Recognition of a Toprim domain protein by a helical minibinder

The target is a Toprim domain-containing protein from the TACK group of archaea, and the sequence used here may represent one domain of it.

Target: MSGFERKLEKIDCLLERLRDESSNGALIVVEGEKDVRSLRAIGVKSEIFAIKSCGRSLPDVIDEIGCGGDREVILLMDFDSHGRELTERLARSLERMKVKLNLTFWRELSSLLNNDLRDIEGLAAYIETLRRKVERRGAWLEPVW

Starting minibinder, 91 residues: MEEEILEKLRKKAEKHAIDEEEYEEGMKAVREYFEILNSGLSKEEKKRRVNELLKKVRKDESYGIGIRHLWSARRLLKEVKRARKRKRKKQ

The predicted pose of the binder on its target:
Amino acid sequence: MSGFERKLEKIDCLLERLRDESSNGALIVVEGEKDVRSLRAIGVKSEIFAIKSCGRSLPDVIDEIGCGGDREVILLMDFDSHGRELTERLARSLERMKVKLNLTFWRELSSLLNNDLRDIEGLAAYIETLRRKVERRGAWLEPVW
Amino acid sequence: MEEEILEKLRKKAEKHAIDEEEYEEGMKAVREYFEILNSGLSKEEKKRRVNELLKKVRKDESYGIGIRHLWSARRLLKEVKRARKRKRKKQ
Repeated sequence: MSGFERKLEKIDCLLERLRDESSNGALIVVEGEKDVRSLRAIGVKSEIFAIKSCGRSLPDVIDEIGCGGDREVILLMDFDSHGRELTERLARSLERMKVKLNLTFWRELSSLLNNDLRDIEGLAAYIETLRRKVERRGAWLEPVW
Repeated sequence: MEEEILEKLRKKAEKHAIDEEEYEEGMKAVREYFEILNSGLSKEEKKRRVNELLKKVRKDESYGIGIRHLWSARRLLKEVKRARKRKRKKQ
């Protein structure tokens, strides 16, 4: 099994878990609308909140996220230093509000993709690139025969 | 084995709230894939047919639906095979 295929399988498993949490009512929070489009293109159907989509201040955004009651909040910011700083600020504030917060997907995606991607915006295209590399190695018949 | 994979895909679609049109479009691609795998064709001809299927689903306006379902089916097929291999080894 190629290194590209192993990475693709890890990403696919992670995204399956993300879709599971989404189906259980979790709110996914991203930086912008292009991140939303990328997640939709990979099959995430639940509510996604884009921080930058409405021009609101960060405190107002935090208050809106916190009004969701007991629902789990999944943060998926950019993978660069700005995204890490934003994640820390959001996490501190949301934890003070006793929001059920999940950083697992952000941490795992960042670990898998930090050298290749800066943001969720590029995720759908990155996955398609991996798929084509795996397809060129004859993957569609090899695992079944 | 095909029936097991198809049932798992159906359950995932229900769990993830995939609408009926999207589900049926995705499953069309998956059924074509299994028809190729289950055929009596040579490995070389099966490879050619699968490559043509991949090109077709990528050209469709809804290409993301077909390609996602195909990769899910492939992953599930590997998982089922691995699970059956472990079961035989544990006996």

The target's site combines an acidic helical face from Glu5 to Ser23, a small patch around Ile42, and a charged helix leading into a largely hydrophobic tail from Trp140 to Trp145. All structures and binding effects here are computed, not measured. Each mutant carries swaps in the binder and is compared with the template, the best design so far.

The first mutant combines Glu22 to Met, Lys47 to Ala, Leu70 to Val and Lys81 to Leu. The original residues meet, respectively, the target's Lys45, Leu141, Trp140 and Pro143 backbone. The predicted verdict is a large loss. No reliable binding arrangement emerges, so the cost of removing the Glu22 salt bridge cannot be separated from the rest.

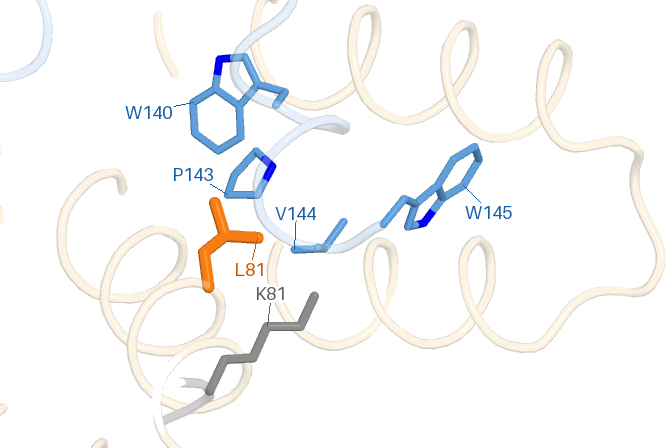
Lys81 to Leu, overlaid on the template's pose, with the old side chain gray, the new one orange, and target residues including Pro143 and Val144 blue. The close-ups each come from a single predicted structure, whose polar contacts are dashed; the description keeps to bonds found in a majority of the models.

The next swaps are His16 to Arg, Leu37 to Ile and Lys78 to Leu. His16 hydrogen-bonds to target Asp20, Leu37 rests on target Val144, and Lys78 pairs with target Glu5 and Glu9. All told, this mutant is predicted to bind more weakly. Arg16 gains salt bridges to target Glu16 and Asp20 but lies near the target's positive Arg19, while Ile37 keeps its contact and Leu78 loses the acidic partners. Repulsion and lost pairing may outweigh the new attraction.

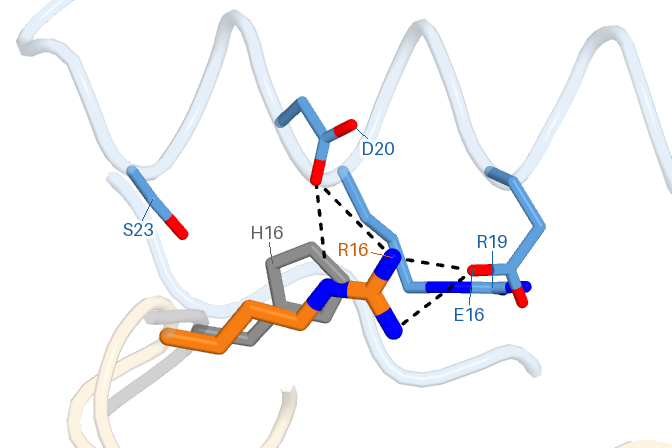
His16 to Arg beside target Glu16, Arg19 and Asp20.

Arg74 to Trp and Arg75 to Lys replace arginines that form salt bridges, the former with target Glu5 and the latter with target Asp12 and Glu16. As a variant of the template, this is a weaker predicted binder. Trp74 lies against target Val134, Ala139 and Trp140, and Lys75 only grazes target Asp12. Aromatic packing apparently fails to repay the lost charge pairs.

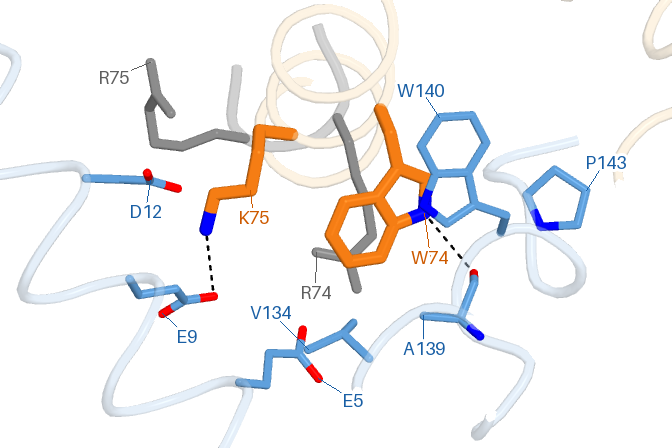
Arg74 to Trp and Arg75 to Lys with target Glu5, Asp12, Val134 and Trp140.

Another mutant joins Lys15 to Arg, His16 to Glu, Ile67 to Pro and Trp71 to Phe. Lys15 and His16 engage target Asp20, Ile67 skims the charged helix, and Trp71 nestles among target Leu8, Arg131, Val134, Glu135 and Trp140. The computed result is a large loss, with no dependable pose. Proline within a helix, a smaller ring and an acid facing an acid are all plausible causes.

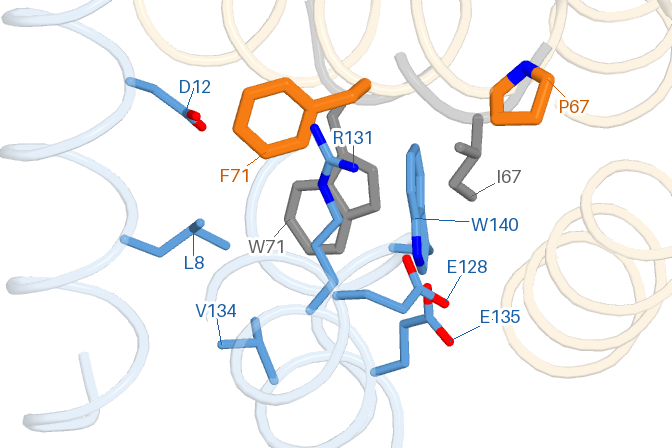
Trp71 to Phe and Ile67 to Pro, overlaid on the template's pose, near target Arg131, Val134 and Trp140.

Lys15 to Ala comes with Glu22 to Arg, Ser42 to Ala and Ile67 to Tyr. Lys15 and Glu22 pair with target Asp20 and Lys45, Ser42 has no steady partner, and Ile67 makes only glancing contact. Overall, the mutant is expected to bind much more weakly. Its placement is uncertain, but removing one paired charge and reversing another probably contribute.

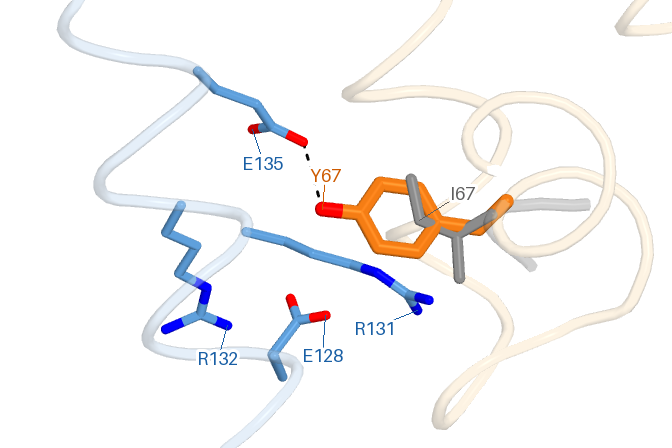
Ile67 to Tyr with target Glu128, Arg131 and Glu135.

Lys12 to Ile and Lys15 to Glu alter lysines that pair with target Glu16 and Asp20. Relative to the template, this is a far weaker binder in the prediction. No clear docking is found, plausibly because the binder's first helix no longer complements the acidic face.

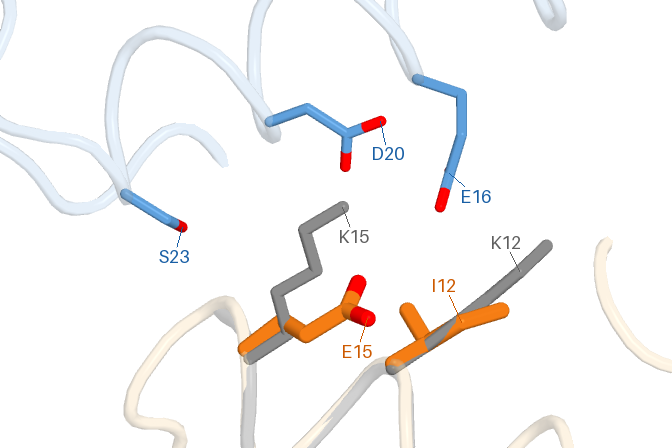
Lys12 to Ile and Lys15 to Glu, overlaid on the template's pose, opposite target Glu16 and Asp20.

Lys47 to Asn is paired with Tyr63 to His. Lys47 leans on target Leu141, whereas Tyr63 has no lasting target contact. The predicted verdict is a gain, and both swaps enter the template. Asn47 only brushes target Gly138 and Leu141, while binder Tyr33, Leu37 and Val50 now pack against that leucine, although some other contacts with the tail fade. The shorter side chain may let the tail settle against these hydrophobic residues, but neither swap is tested alone.

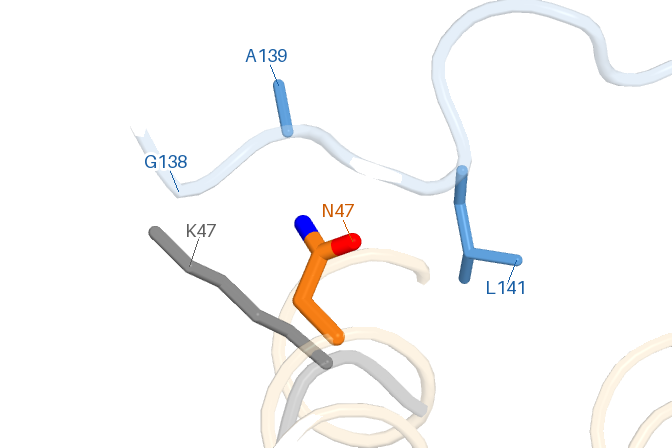
Lys47 to Asn beside target Gly138, Ala139 and Leu141.

On this template, Lys15 to Arg and Leu54 to His change a partner of target Asp20 and a leucine lying against target Glu135 and Trp140. Taken together, they are predicted to weaken binding greatly. The complex is poorly defined. Arginine preserves the charge, so a polar ring in the leucine's place is the likelier cause.

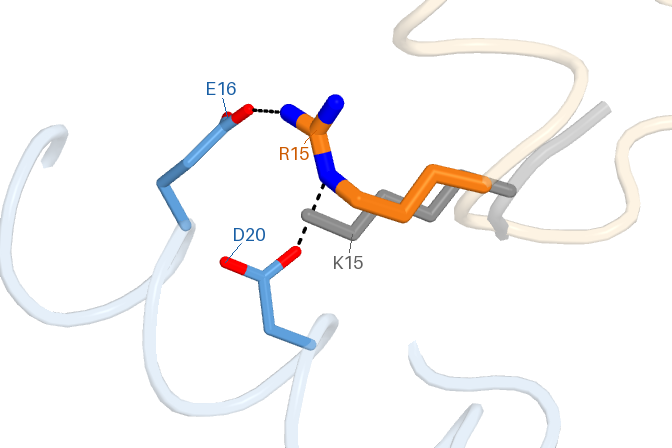
Lys15 to Arg with target Glu16 and Asp20.

Next come Lys12 to Tyr, Lys15 to Met, Arg75 to Met and Lys81 to Tyr. The old residues meet the target's Glu16, Asp20, Asp12 and Val144 backbone, respectively. This variant is a much weaker computed binder than the template. It has no convincing pose, perhaps because so much positive charge is withdrawn from an acidic site.

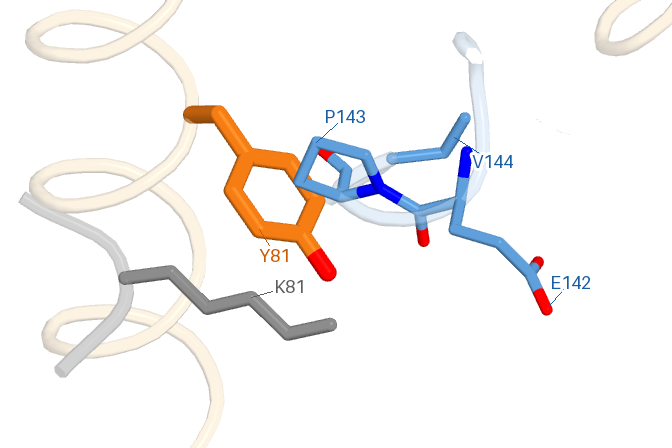
Lys81 to Tyr, overlaid on the template's pose, near target Glu142, Pro143 and Val144.

Lys15 to Gln and His16 to Gln accompany Leu70 to Tyr and Arg82 to Lys. The first two positions engage target Asp20, Leu70 grazes target Trp140, and Arg82 pairs with target Glu9. The modelled verdict is a large loss. With no trustworthy structure, lost charge at position 15 and added bulk at position 70 remain only candidate explanations.

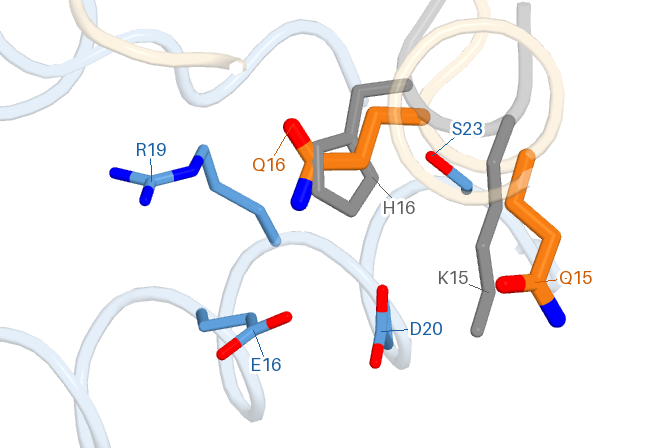
Lys15 to Gln and His16 to Gln with target Glu16, Arg19 and Asp20.

A further mutant carries Met1 to Val, His16 to Asn, Arg58 to Lys and Trp71 to Val. Met1 has no regular partner, His16 bonds to target Asp20, Arg58 bridges target Glu128 and Glu135, and Trp71 both packs into the site and hydrogen-bonds to target Glu135. All told, predicted binding is far weaker. The pose is unresolved, and a likely factor is that valine supplies neither the breadth nor the hydrogen bond of an indole ring.

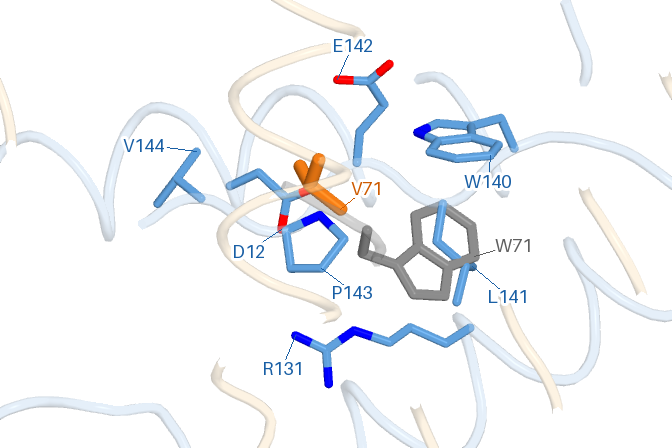
Trp71 to Val with target Asp12, Arg131 and Trp140.

Lys12 to Arg and Leu70 to Ala affect a salt bridge to target Glu16 and a faint contact with target Trp140. Against the template, this is a much poorer predicted binder, lacking a well-defined pose. These contacts do not readily explain so large an effect, though Leu70 might support the binder's own fold.

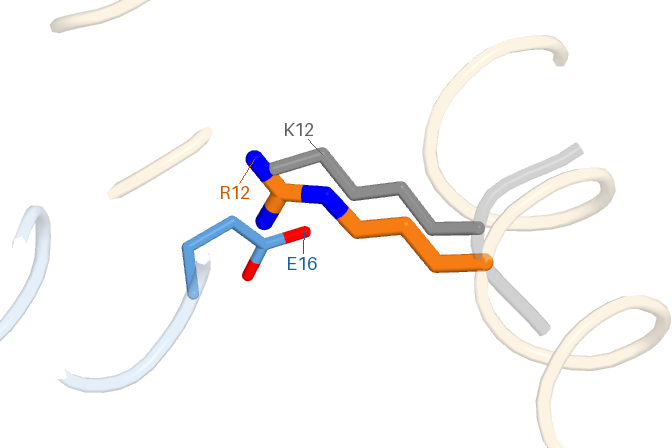
Lys12 to Arg, overlaid on the template's pose, beside target Glu16.

Lys12 to Arg recurs with Tyr33 to Glu, Phe34 to Glu and Leu77 to Tyr. Lys12 pairs with target Glu16 and Tyr33 covers target Trp140 and Leu141, while the other two lack steady target contacts. The computed verdict is a large loss. No settled complex appears. Acids in place of aromatic rings could spoil both tail packing and folding, and Arg12 may share responsibility.

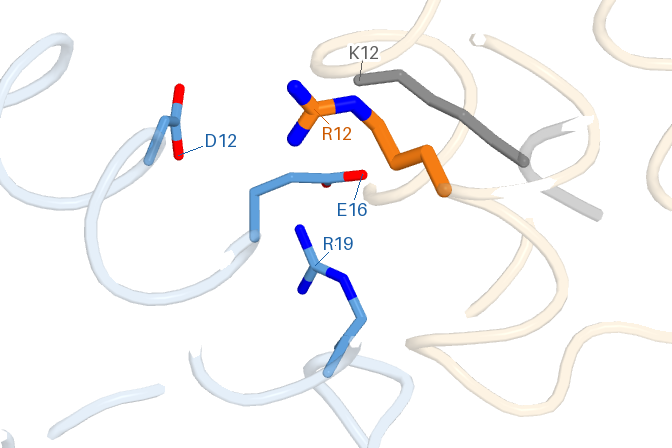
Lys12 to Arg, overlaid on the template's pose, with target Asp12, Glu16 and Arg19.

Lys15 to Arg, His16 to Gln and Ala17 to Gln change consecutive residues. Lys15 contacts target Asp20 and Ser23, His16 contacts target Arg19 and Asp20, and Ala17, in the following loop, has no stable partner. Altogether, the mutant is predicted to bind more strongly, and it becomes the template. Arg15 keeps the salt bridge, Gln16 hydrogen-bonds to target Glu16 and Asp20, and Gln17 reaches the backbone of target Ser23. Binder Ser72 also bonds to target Glu16. A richer polar network with the charge preserved probably helps. Arg15 and Gln16 both appeared in earlier losses, which shows how little a combined result says about one swap.

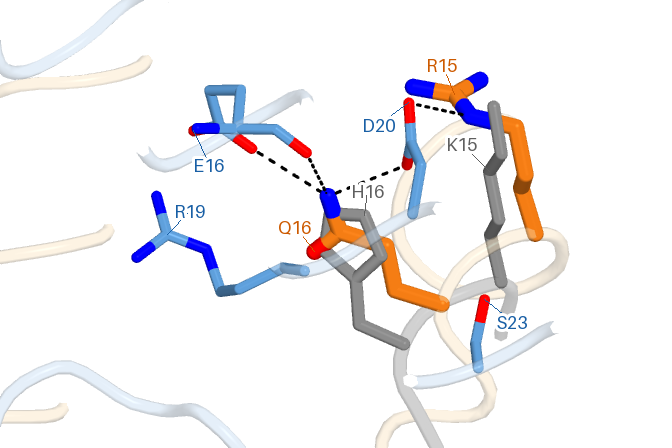
Lys15 to Arg and His16 to Gln with target Glu16, Arg19, Asp20 and Ser23.

Trp71 to Arg, Arg75 to Glu and Lys78 to Glu all fall in the binder's fourth helix. Trp71 sits among target Leu8, Val134 and Trp140, Arg75 pairs with target Glu16, and Lys78 with target Glu5 and Glu9. As a variant of the template, this is a far weaker predicted binder. It cannot be placed reliably, as might follow from setting acids against acids and putting a charge where the indole packed.

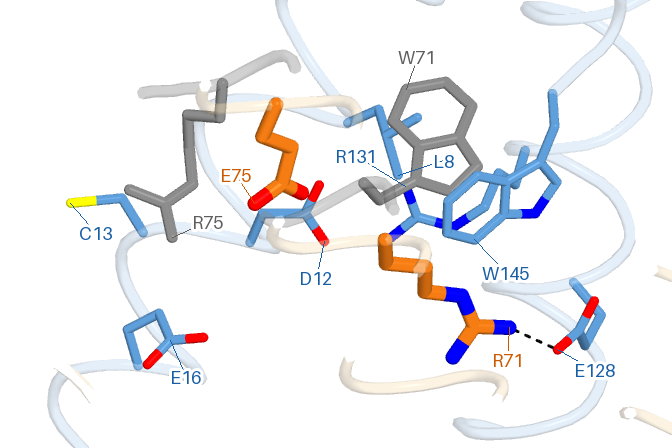
Trp71 to Arg and Arg75 to Glu with target Leu8, Asp12, Glu16 and Arg131.

Gln17 to Thr is combined with Tyr33 to Thr, Trp71 to Tyr and Arg74 to Ile. Gln17 bonds to the backbone of target Ser23, and the others all touch target Trp140, with Arg74 also pairing with target Glu5. The prediction is a large loss. The geometry is uncertain, but smaller side chains around the target's tryptophan probably leave it poorly enclosed.

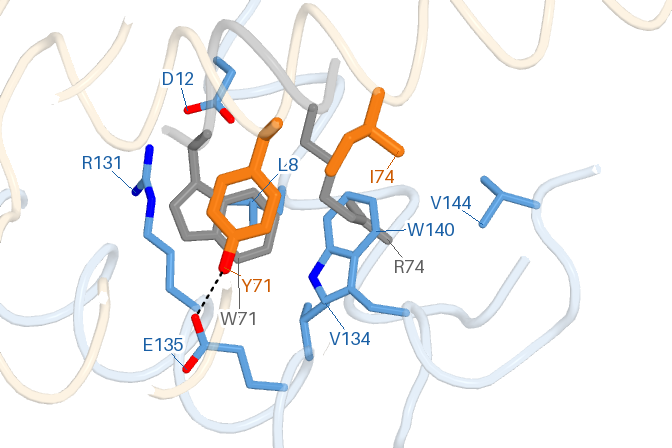
Trp71 to Tyr and Arg74 to Ile, overlaid on the template's pose, near target Leu8, Val134 and Trp140.

Glu24 to Arg, Tyr33 to Phe, Ser62 to Asp and Gly66 to Ser come together. Of the old residues, only Tyr33 steadily touches the target, at Trp140. All told, this mutant is expected to bind more strongly, and its swaps join the template. Phe33 contacts target Trp140 and Leu141, and binder Arg74 and Lys78 gain packing on the tail, although the bond from binder Ser72 and the pairing of Lys78 with target Glu5 disappear. A better hydrophobic fit may be responsible, but the other swaps could act through the fold.

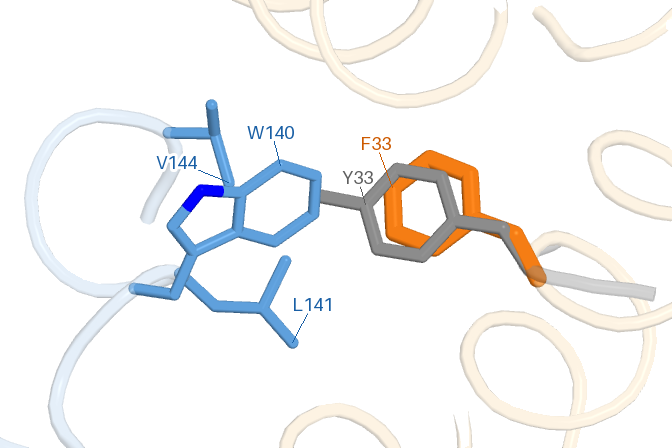
Tyr33 to Phe with target Trp140, Leu141 and Val144.

Another mutant brings Arg15 to Ile, Glu22 to Lys, Leu37 to Gln and Leu77 to Met. Arg15 and Glu22 pair with target Asp20 and Lys45, Leu37 lies on target Leu141 and Trp145, and Leu77 on target Val144. Compared with the template, it is a much weaker predicted binder. Those salt bridges vanish, Gln37 retains only target Trp145, and Met77 scarcely reaches the tail. Charge pairing and hydrophobic packing seem to suffer together.

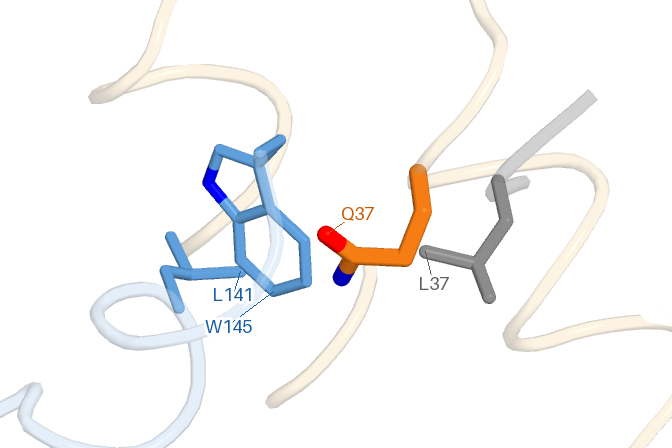
Leu37 to Gln beside target Leu141 and Trp145.

The best design overall is therefore the template carrying Arg15, Gln16, Gln17, Arg24, Phe33, Asn47, Asp62, His63 and Ser66. It is predicted to bind far better than the starting design, and its interface is modelled with confidence.

Final minibinder: MEEEILEKLRKKAERQQIDEEEYREGMKAVREFFEILNSGLSKEEKNRRVNELLKKVRKDEDHGISIRHLWSARRLLKEVKRARKRKRKKQ

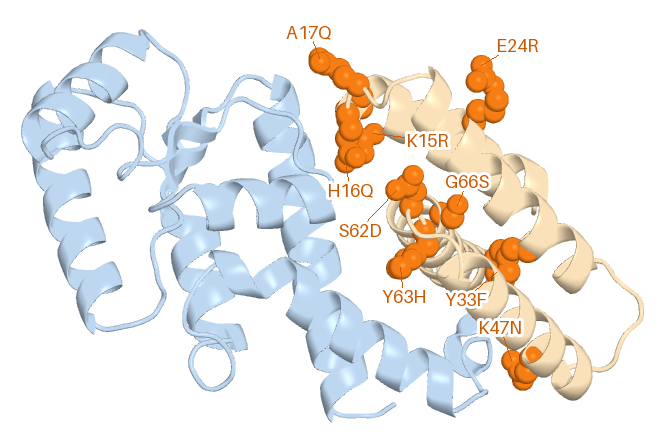
The whole final complex, with the target pale blue, the binder pale orange, and side chains that differ from the start as orange spheres.

The predictions favor a binder that answers the target's acidic helix with positive charge and hydrogen bonds. Binder Lys12, Arg15, Arg74, Arg75 and Lys78 supply the charge, while neutral Gln16 bonds to the acids without repelling target Arg19. Elsewhere, binder Arg58 complements target Glu128 and Glu135, binder Glu22 complements target Lys45, and binder Arg68 and Lys81 hold the target's backbone.

They also favor a hydrophobic cradle for the target's tail. This has tryptophan at binder position 71, an aromatic ring at 33, and aliphatic side chains at 37, 50, 54 and 77, possibly helped by a short residue at 47. Every mutant that replaces Lys12, Glu22, Leu70 or Trp71 fares much worse, though always with other swaps present. On the same qualified evidence, the changes to avoid are neutralizing or reversing paired charges, shrinking the ring at position 71, and placing polar side chains where the binder packs against target Trp140 and Leu141.